Q: The target is a DUF551 domain-containing protein: MNKILTFHSNNEKPKTDCKNKIALLYNPCDGYHLAEWISFNDNDEFEGFYSFKGNRFSDNFYTLWAILPDFLEN

The starting antibody Fv, numbered sequentially along each chain, is: VH: EVQLVESGGGLVQPGGSLRLSCAASGYTITDYSMNWVRQAPGKGLEWVGMIHSYYGEIRYNQKFKDRFTISVDKSKNTLYLQMNSLRAEDTAVYYCARGPNGLFLQVLAYWGQGTLVTVSS VL: DIQMTQSPSSLSASVGDRVTITCRASKTVDILLAWYQQKPGKAPKLLIYSASSLYSGVPSRFSGSGSGTDFTLTISSLQPEDFATYYCQQSDDEPLTFGQGTKVEIK

Predicted complex (target, then binder):
Amino acid sequence: MNKILTFHSNNEKPKTDCKNKIALLYNPCDGYHLAEWISFNDNDEFEGFYSFKGNRFSDNFYTLWAILPDFLEN
Amino acid sequence: EVQLVESGGGLVQPGGSLRLSCAASGYTITDYSMNWVRQAPGKGLEWVGMIHSYYGEIRYNQKFKDRFTISVDKSKNTLYLQMNSLRAEDTAVYYCARGPNGLFLQVLAYWGQGTLVTVSS
Amino acid sequence: DIQMTQSPSSLSASVGDRVTITCRASKTVDILLAWYQQKPGKAPKLLIYSASSLYSGVPSRFSGSGSGTDFTLTISSLQPEDFATYYCQQSDDEPLTFGQGTKVEIK
């Protein structure tokens, strides 16, 4: 069964429908990185992508991002 | 607007039990790390534990694990702290606090007003 | 448990002073360090997260720096509303732990 990842430019901000999902970030020099989509604020606005150690990826660290399919629920 | 309102504090004798509530509004409580933090009068802050219902994770400061239980009622959008075998040193203001929606970053941006628990004979 | 030690425990300062508070961890916490402000009878408020990131709505006179074990909160020009107790908190390892607090008082 094939799944398709849609990659977005880092110029495009993730929407709130990405909450609690895992992102795949692409850095041309360092390759792919897994991250959490994080929000702190009242409206669940995107604050940043965070490593599984809790370090924030800067917005210019990655050039592309994608949201991984949720295989654990539904 | 995110709001957290604690309740259930009061005077309890040593050895007693008490259940604290934290009613959440403006968001779905199961989507965020929910934390209990306490502060004894005139003292610093002490993390009690957290629950993240979306991931099914409950974490305790080991100091409290055998006496305190954290839970969530999704239908009431409410966080609970069940405290048993209470001691005088458990006298504190108990805050609920919301962390981020993720599991790995634990930074507490939203706090309730706190509820006072006094353990005294 | 990671012990967080703040210095000083209290200080007296005048409006307009530059105030520096330090926080030392008993082992590395990378940049996973937050700062909170608490006024009497109130809940803590988040100021700084990830060692140096300013939380939304916090005045720019607050800044954080450091990594590893040594961290600093700086208030560049102290205002009347900044007289409070300040806590650092690490989130690198459980249990989450706070420093003992630094009380900033008017001189």
């Amino acid at each position: 069964m094939n799944k398709i990842l849609t990659f977005h430019s880092n110029n495009e901000k993730p929407k709130t429908d990405c909450k609690n999902k895992i992102a795949l970030l692409y850095n041309p020099c360092d390759g792919y990185h897994l991250a959490e989509w994080i929000s702190f604020n009242d409206n669940d606005e995107f604050e940043g992508f965070y490593s599984f150690k809790g370090n924030r990826f800067s917005d210019n660290f990655y050039t592309l991002w994608a949201i991984l399919p949720d295989f654990l629920e539904n | 607007e995110v709001q957290l309102v604690e309740s259930g504090g009061g005077l309890v004798q040593p050895g007693g039990s008490l259940r604290l509530s934290c009613a959440a509004s403006g968001y779905t409580i199961t989507d965020y790390s929910m934390n209990w933090v306490r502060q004894a009068p005139g003292k610093g802050l002490e993390w009690v534990g957290m629950i993240h219902s979306y991931y099914g994770e409950i974490r305790y400061n080991q100091k409290f694990k055998d006496r305190f239980t954290i839970s969530v009622d999704k239908s009431k959008n409410t966080l609970y702290l069940q405290m048993n075998s209470l001691r005088a040193e458990d006298t504190a203001v108990y805050y609920c606090a919301r962390g981020p929606n993720g599991l790995f970053l634990q930074v507490l941006a939203y706090w309730g007003q706190g509820t006072l628990v006094t353990v005294s004979s | 448990d990671i012990q967080m030690t703040q210095s000083p425990s209290s200080l007296s300062a005048s409006v307009g002073d530059r105030v520096t508070i330090t926080c030392r961890a008993s082992k590395t916490v990378d940049i996973l360090l937050a700062w909170y402000q608490q006024k009497p009878g109130k809940a803590p408020k988040l100021l700084i997260y990830s060692a140096s990131s300013l939380y939304s709505g916090v005045p720019s006179r607050f800044s954080g720096s450091g990594s590893g074990t040594d961290f600093t909160l700086t208030i560049s020009s102290l205002q009347p509303e900044d007289f409070a107790t300040y806590y650092c908190q690490q989130s690198d390892d459980e249990p989450l732990t706070f420093g003992q607090g630094t009380k900033v008082e008017i001189k």

A: All structures and outcomes here are computational predictions, not measurements.

Q: The first round is VH Phe104His/Tyr110His with VL Tyr49Met/Tyr55Trp. VH Phe104 contacts target Glu36 and Phe52, and VH Tyr110 target Asn41 and Asp42. VL Tyr49 meets target Phe40 and Glu47, while VL Tyr55 grazes Phe40. What happens?

A: Predicted affinity is lower, so the starting design stays. No reliable pose emerges, and no single mutation can be blamed.

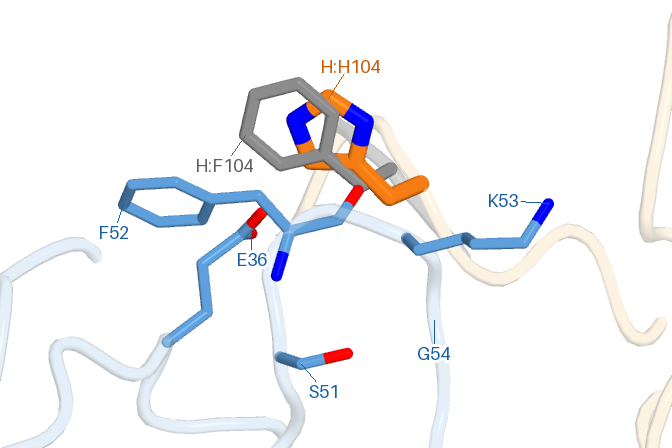
VH Phe104His near target Glu36 and Phe52, with the old side chain gray, the new one orange and target residues blue. Here and below, any dashes link polar atoms that lie close in one sampled model; some don't hold up in repeat predictions, and the text doesn't count them.

Q: What about VH Tyr54Ser, where the tyrosine rests against target Asn20?

A: It is predicted to bind worse and is dropped. Losing the ring's packing may matter, but the pose is too uncertain to tell.

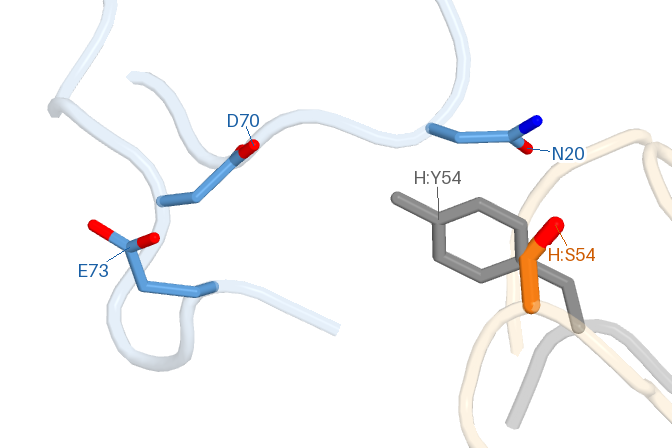
VH Tyr54Ser with target Asn20, Asp70 and Glu73.

Q: Next is VH Leu105Phe with VL Leu32Val/Tyr55Gly. VH Leu105 lies against target Phe40 and Tyr50, VL Leu32 against target Lys53 and Gly54, and VL Tyr55 just reaches Phe40.

A: This is expected to enhance affinity and becomes the current lead. VH Phe105 keeps both aromatic partners and adds target Gly54. VL Val32 retains only Gly54, and VL Gly55 has no stable contact. Elsewhere, VH Val107 gains target Phe40 and VH Asn101 a backbone hydrogen bond with target Ser39, while VH Val2 loses target Asp42. A phenyl ring plausibly fills the aromatic patch better, though its effect is not isolated.

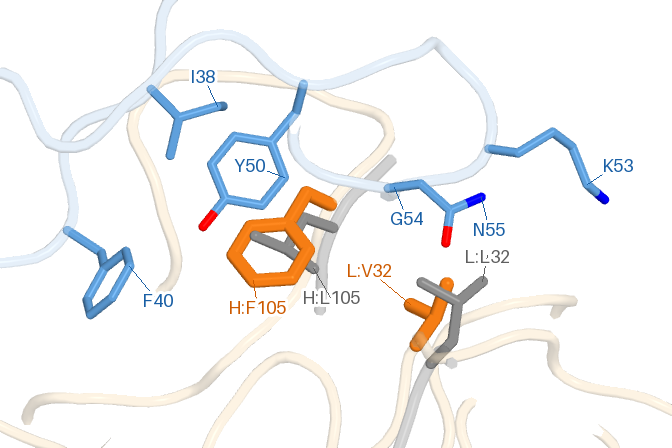
VH Leu105Phe and VL Leu32Val with target Phe40, Tyr50, Lys53 and Gly54.

Q: VH Val107 now touches target Phe40. How does VH Val107Phe fare?

A: Predicted affinity is far lower, with no dependable pose. The space beside target Phe40 may be too tight for a ring, and valine stays.

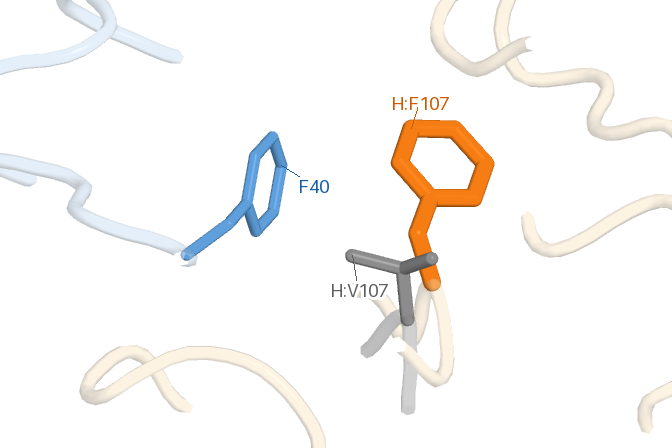
VH Val107Phe beside target Phe40.

Q: VH Ala109 also touches target Phe40. What does VH Ala109Lys do?

A: Predicted affinity is about the same, so alanine remains. Lysine still meets Phe40, probably through the hydrocarbon part of its flexible side chain.

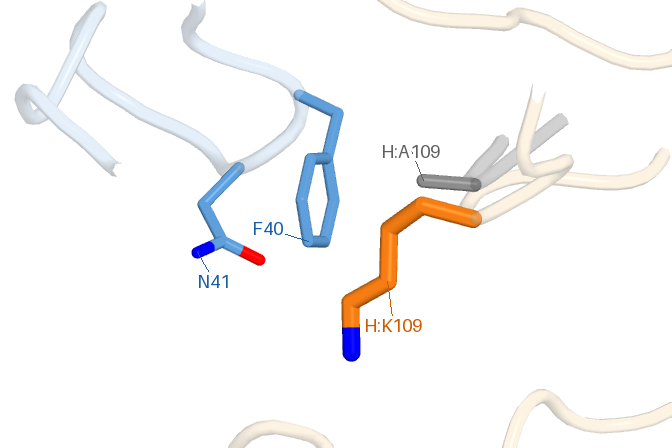
VH Ala109Lys with target Phe40 and Asn41.

Q: And VH Tyr54Ser on the current lead, where the tyrosine still contacts target Asn20?

A: This time it is expected to leave affinity roughly unchanged, and it is not adopted. Serine makes no lasting contact, so the ring's value seems to depend on the rest of the interface.

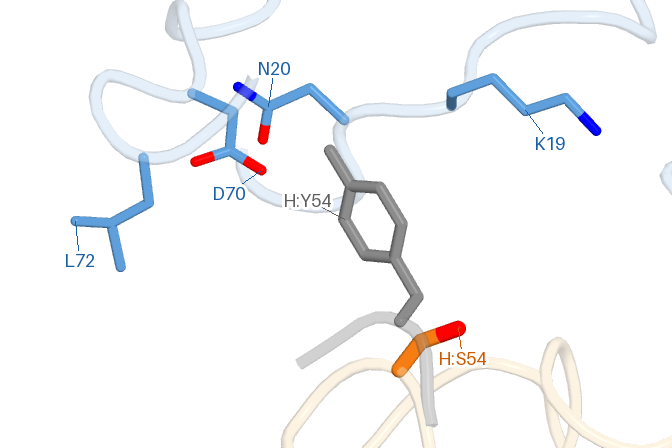
VH Tyr54Ser with target Lys19, Asn20 and Asp70.

Q: The next round combines VH Tyr54Ser/Phe104Ile/Ala109Lys. The old residues contact target Asn20, Glu36 and Phe52, and Phe40, respectively.

A: The combination is predicted to bind far worse and has no trustworthy pose. The other mutations are each neutral on this lead, so suspicion falls on VH Phe104Ile, whose branched side chain may replace a flat ring poorly. A combined effect remains possible.

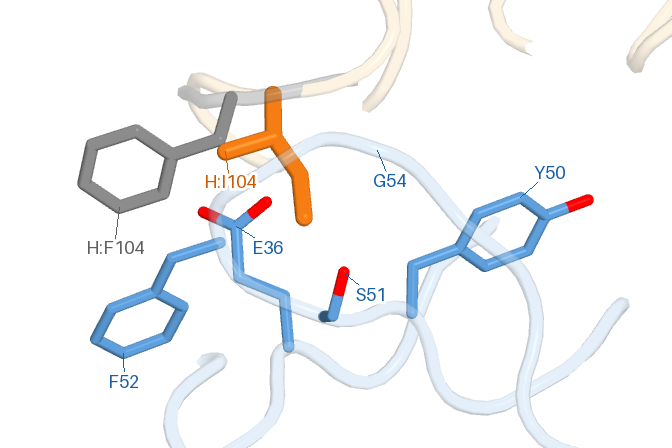
VH Phe104Ile laid onto the earlier design's pose, near target Glu36 and Phe52.

Q: What about VH Arg98Leu/Phe104Leu with VL Tyr49Phe? VH Arg98 hydrogen-bonds to the backbone of target Phe40 and Asn41, VH Phe104 meets target Glu36 and Phe52, and VL Tyr49 touches Phe40 and hydrogen-bonds to target Glu47.

A: These are expected to reduce affinity sharply, and the binder cannot be placed reliably. Removing the arginine's donors, the tyrosine's hydroxyl or the phenylalanine's ring could each contribute.

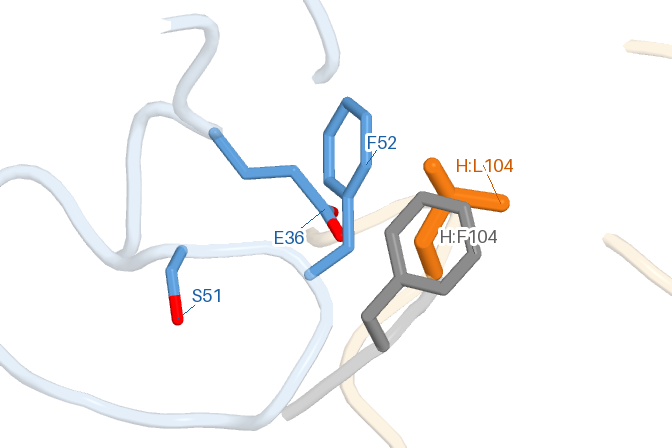
VH Phe104Leu with target Glu36, Ser51 and Phe52.

Q: Then comes VH Asp31Arg/Tyr54Leu/Tyr55Gly/Phe104Leu. VH Asp31 grazes target Lys19, VH Tyr54 contacts target Asn20, VH Tyr55 skims target Asn20 and Lys21, and VH Phe104 meets target Glu36 and Phe52.

A: Predicted affinity is much lower, and the current lead stands. Without a clear pose the reasons are tentative: arginine may repel target Lys19, and the VH Phe104 ring is again missing.

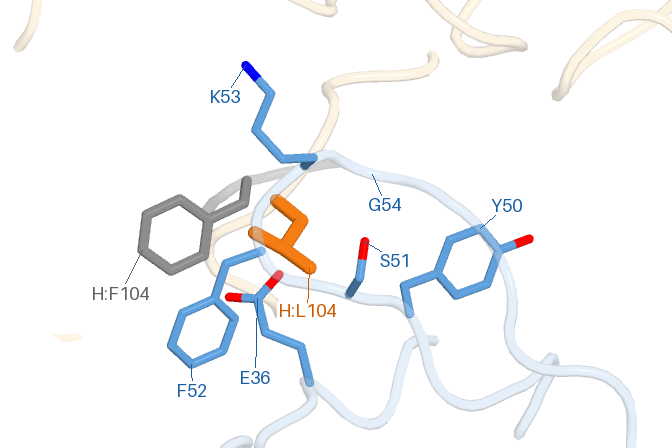
VH Phe104Leu laid onto the earlier design's pose, near target Glu36, Tyr50 and Phe52.

Q: VH Gly56 has no stable target contact. What comes of VH Gly56Lys?

A: It is predicted to bind about as well and is not kept. Lysine finds no steady partner either, which likely explains the result.

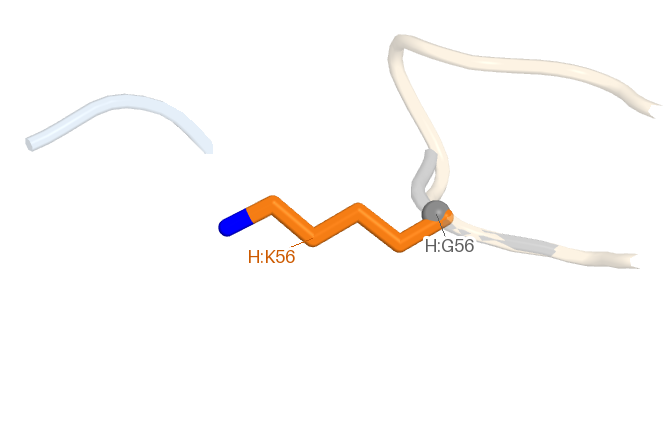
VH Gly56Lys, with no target residue close enough to draw.

Q: Next is VH Pro100Thr/Asn101Gly/Tyr110Ser with VL Val32Leu. VH Pro100 lies on target Ile38 and Phe40, and VH Asn101 hydrogen-bonds to the backbone of target Trp37 and Ser39. VH Tyr110 engages target Asn41 and Asp42, and VL Val32 touches target Gly54.

A: Predicted affinity is higher, making this the current lead. VH Thr100 and VL Leu32 preserve the packing, while VH Ser110 only brushes Asp42. VH Gly101 bonds through its backbone to target Asn20 and Ser39. VH Val2 regains target Asp42, and new hydrogen bonds join the VH Asp31 backbone to Asn20 and VH Tyr32 to Ser39. The loops may settle more favorably, but no mutation can be credited alone.

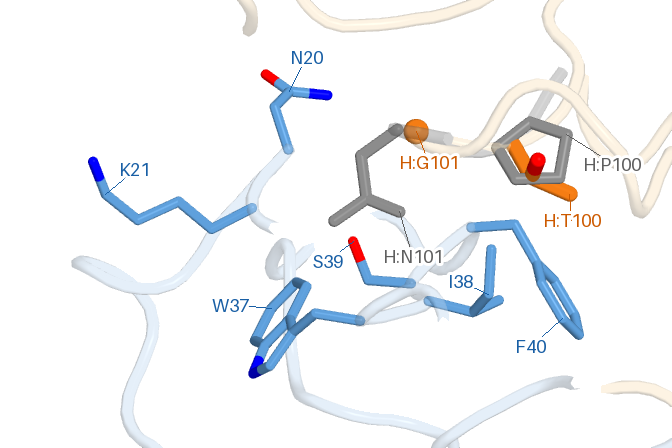
VH Pro100Thr/Asn101Gly with target Asn20, Trp37, Ile38, Ser39 and Phe40.

Q: How about VH Tyr32Trp/Gly101Asn/Ala109Leu with VL Tyr49Leu? VH Tyr32 touches target Lys19 and hydrogen-bonds to target Ser39 and Asp44, while VH Gly101 bonds to target Asn20 and Ser39. VH Ala109 and VL Tyr49 meet target Phe40, the tyrosine also bonding to target Glu47.

A: This set is predicted to bind much worse and is discarded. VH Trp32 shifts onto target Ser39, Phe40 and Asn41 without the old hydrogen bonds. VH Leu109 and VL Leu49 keep Phe40, but the Glu47 contact goes. VH Asn101 adds target Trp37 and Ile38, yet VH Arg98 loses target Asn41 and Asp44, and VH Val107 loses Phe40. The missing polar contacts are a plausible cause.

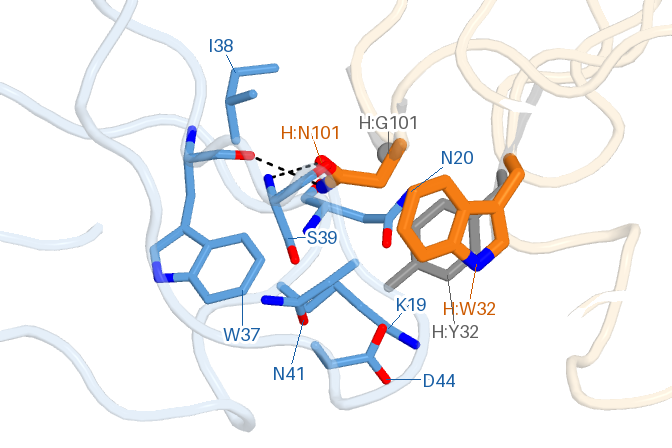
VH Tyr32Trp/Gly101Asn with target Lys19, Trp37, Ser39 and Asp44.

Q: And VH Gly101Asn alone, where the glycine backbone bonds to target Asn20 and Ser39?

A: It is expected to enhance affinity and joins the current lead. Asparagine keeps those bonds, rests against target Lys19 and Trp37, and hydrogen-bonds through its side chain to the Trp37 and Ser39 backbone. Its amide seems well matched to this exposed backbone, outweighing a lost salt bridge between VH Arg98 and target Asp44.

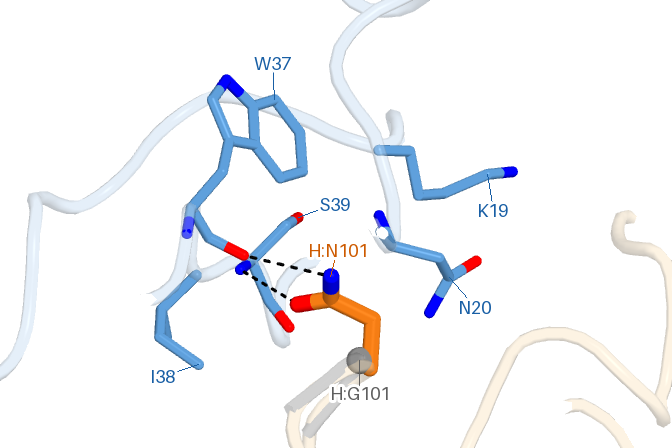
VH Gly101Asn with target Lys19, Asn20, Trp37 and Ser39.

Q: What about VH Thr100Pro/Leu103Ile/Phe105Leu/Val107Pro? VH Thr100 contacts target Ile38 and Phe40, and the VH Leu103 backbone bonds to target Glu36. VH Phe105 spans target Ile38, Phe40, Tyr50 and Gly54, and VH Val107 touches Phe40.

A: Predicted affinity is far lower. VH Ile103 and Pro107 hold their contacts, but VH Pro100 loses Ile38 and VH Leu105 loses Phe40. VH Phe104 also leaves Glu36, although VH Tyr55 gains a bond to it. The prolines may distort the loop while leucine covers less of the hydrophobic patch.

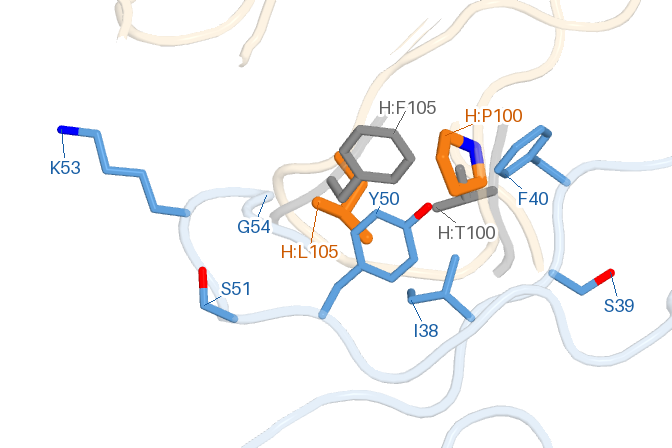
VH Thr100Pro/Phe105Leu with target Ile38, Phe40, Tyr50 and Gly54.

Q: Next is VH Thr100Arg/Asn101Glu/Phe104Trp with VL Asp92Asn. VH Thr100 meets target Ile38 and Phe40, VH Asn101 target Lys19, Asn20, Trp37 and Ser39, and VH Phe104 target Glu36 and Phe52. VL Asp92 has no consistent partner.

A: These are expected to reduce affinity greatly, and no convincing pose forms. Glutamate's side chain cannot donate hydrogen bonds as asparagine's does, and the larger residues may crowd the loop.

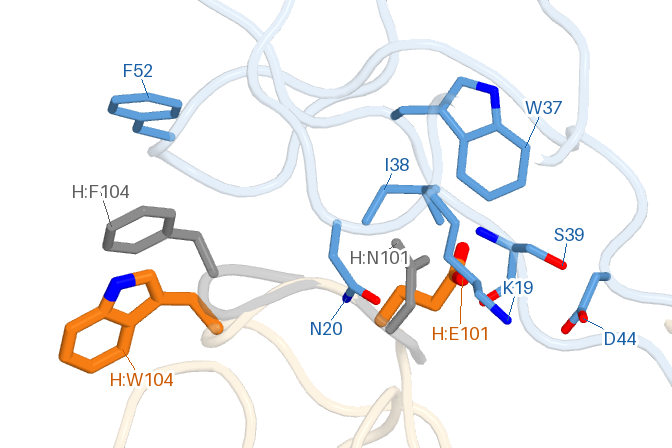
VH Asn101Glu/Phe104Trp laid onto the earlier design's pose, near target Trp37, Ser39 and Phe52.

Q: How does VH Arg98Lys/Gly99Val with VL Asp30Asn/Asp92Gln do? VH Arg98 bonds to the backbone of target Phe40 and Asn41, VH Gly99 brushes Phe40, VL Asp30 bonds to target Asn55, and VL Asp92 lacks a steady contact.

A: It is predicted to bind far worse, with its placement unresolved. Lysine may not reproduce arginine's bonding geometry, and valine may strain the loop's base, but neither effect is isolated.

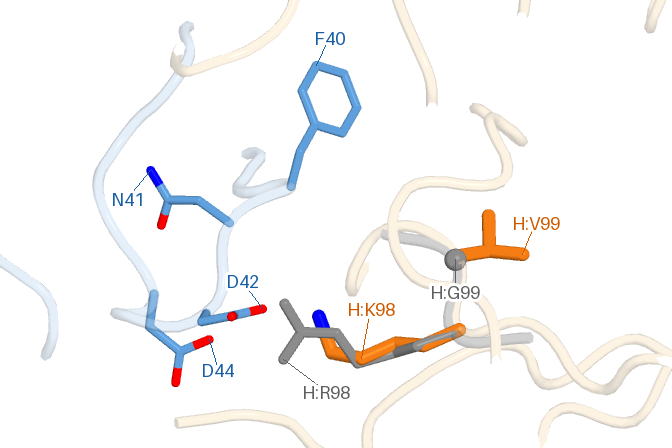
VH Arg98Lys/Gly99Val with target Phe40, Asn41, Asp42 and Asp44.

Q: And VH Gly56Lys on the current lead, where glycine still has no stable contact?

A: Predicted affinity hardly moves, so glycine stays. Lysine only grazes target Asn74, probably too lightly to matter.

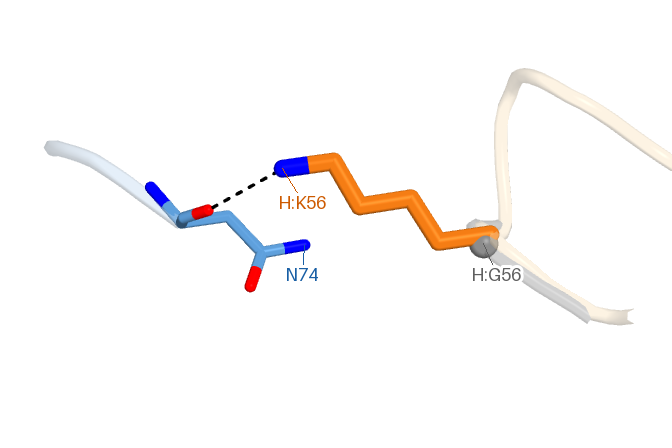
VH Gly56Lys with target Asn74.

Q: Which design is best overall?

A: The one carrying VH Pro100Thr/Leu105Phe/Tyr110Ser and VL Tyr55Gly, with VH Asn101 and VL Leu32 restored. It is predicted to bind far better than the start, with moderate confidence in its modelled interface.

Its sequence is: VH: EVQLVESGGGLVQPGGSLRLSCAASGYTITDYSMNWVRQAPGKGLEWVGMIHSYYGEIRYNQKFKDRFTISVDKSKNTLYLQMNSLRAEDTAVYYCARGTNGLFFQVLASWGQGTLVTVSS VL: DIQMTQSPSSLSASVGDRVTITCRASKTVDILLAWYQQKPGKAPKLLIYSASSLGSGVPSRFSGSGSGTDFTLTISSLQPEDFATYYCQQSDDEPLTFGQGTKVEIK

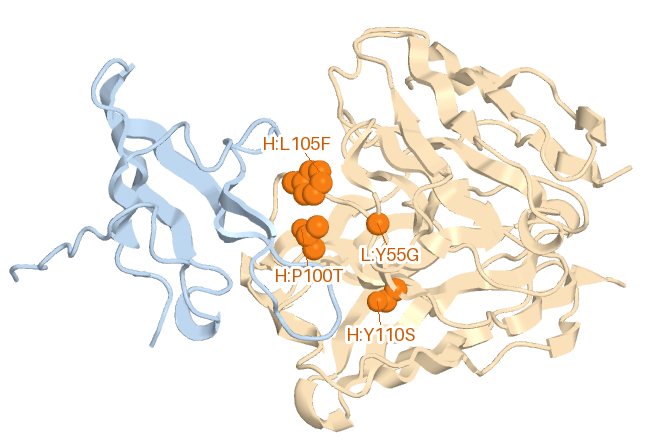
The whole final complex, with the target pale blue, the binder pale orange and side chains that differ from the start as orange spheres.

Q: What does this target want from a binder?

A: The predictions favor covering target Ile38, Phe40 and Tyr50 with an aromatic VH Phe105, supported by compact VH Thr100 and Val107. They also favor hydrogen bonds to the target backbone, most clearly from the VH Asn101 amide and probably from VH Arg98. VH Phe104 against target Glu36 and Phe52 looks worth keeping, as do VH Tyr32 and VL Tyr49, which bond to target Asp44 and Glu47, though these change only in combinations.

They argue against a bulky ring at VH 107 and, less directly, against adding prolines to that loop or stripping away its hydrogen bonds. Lysine at VH 56 or 109 is tolerated but brings no predicted gain.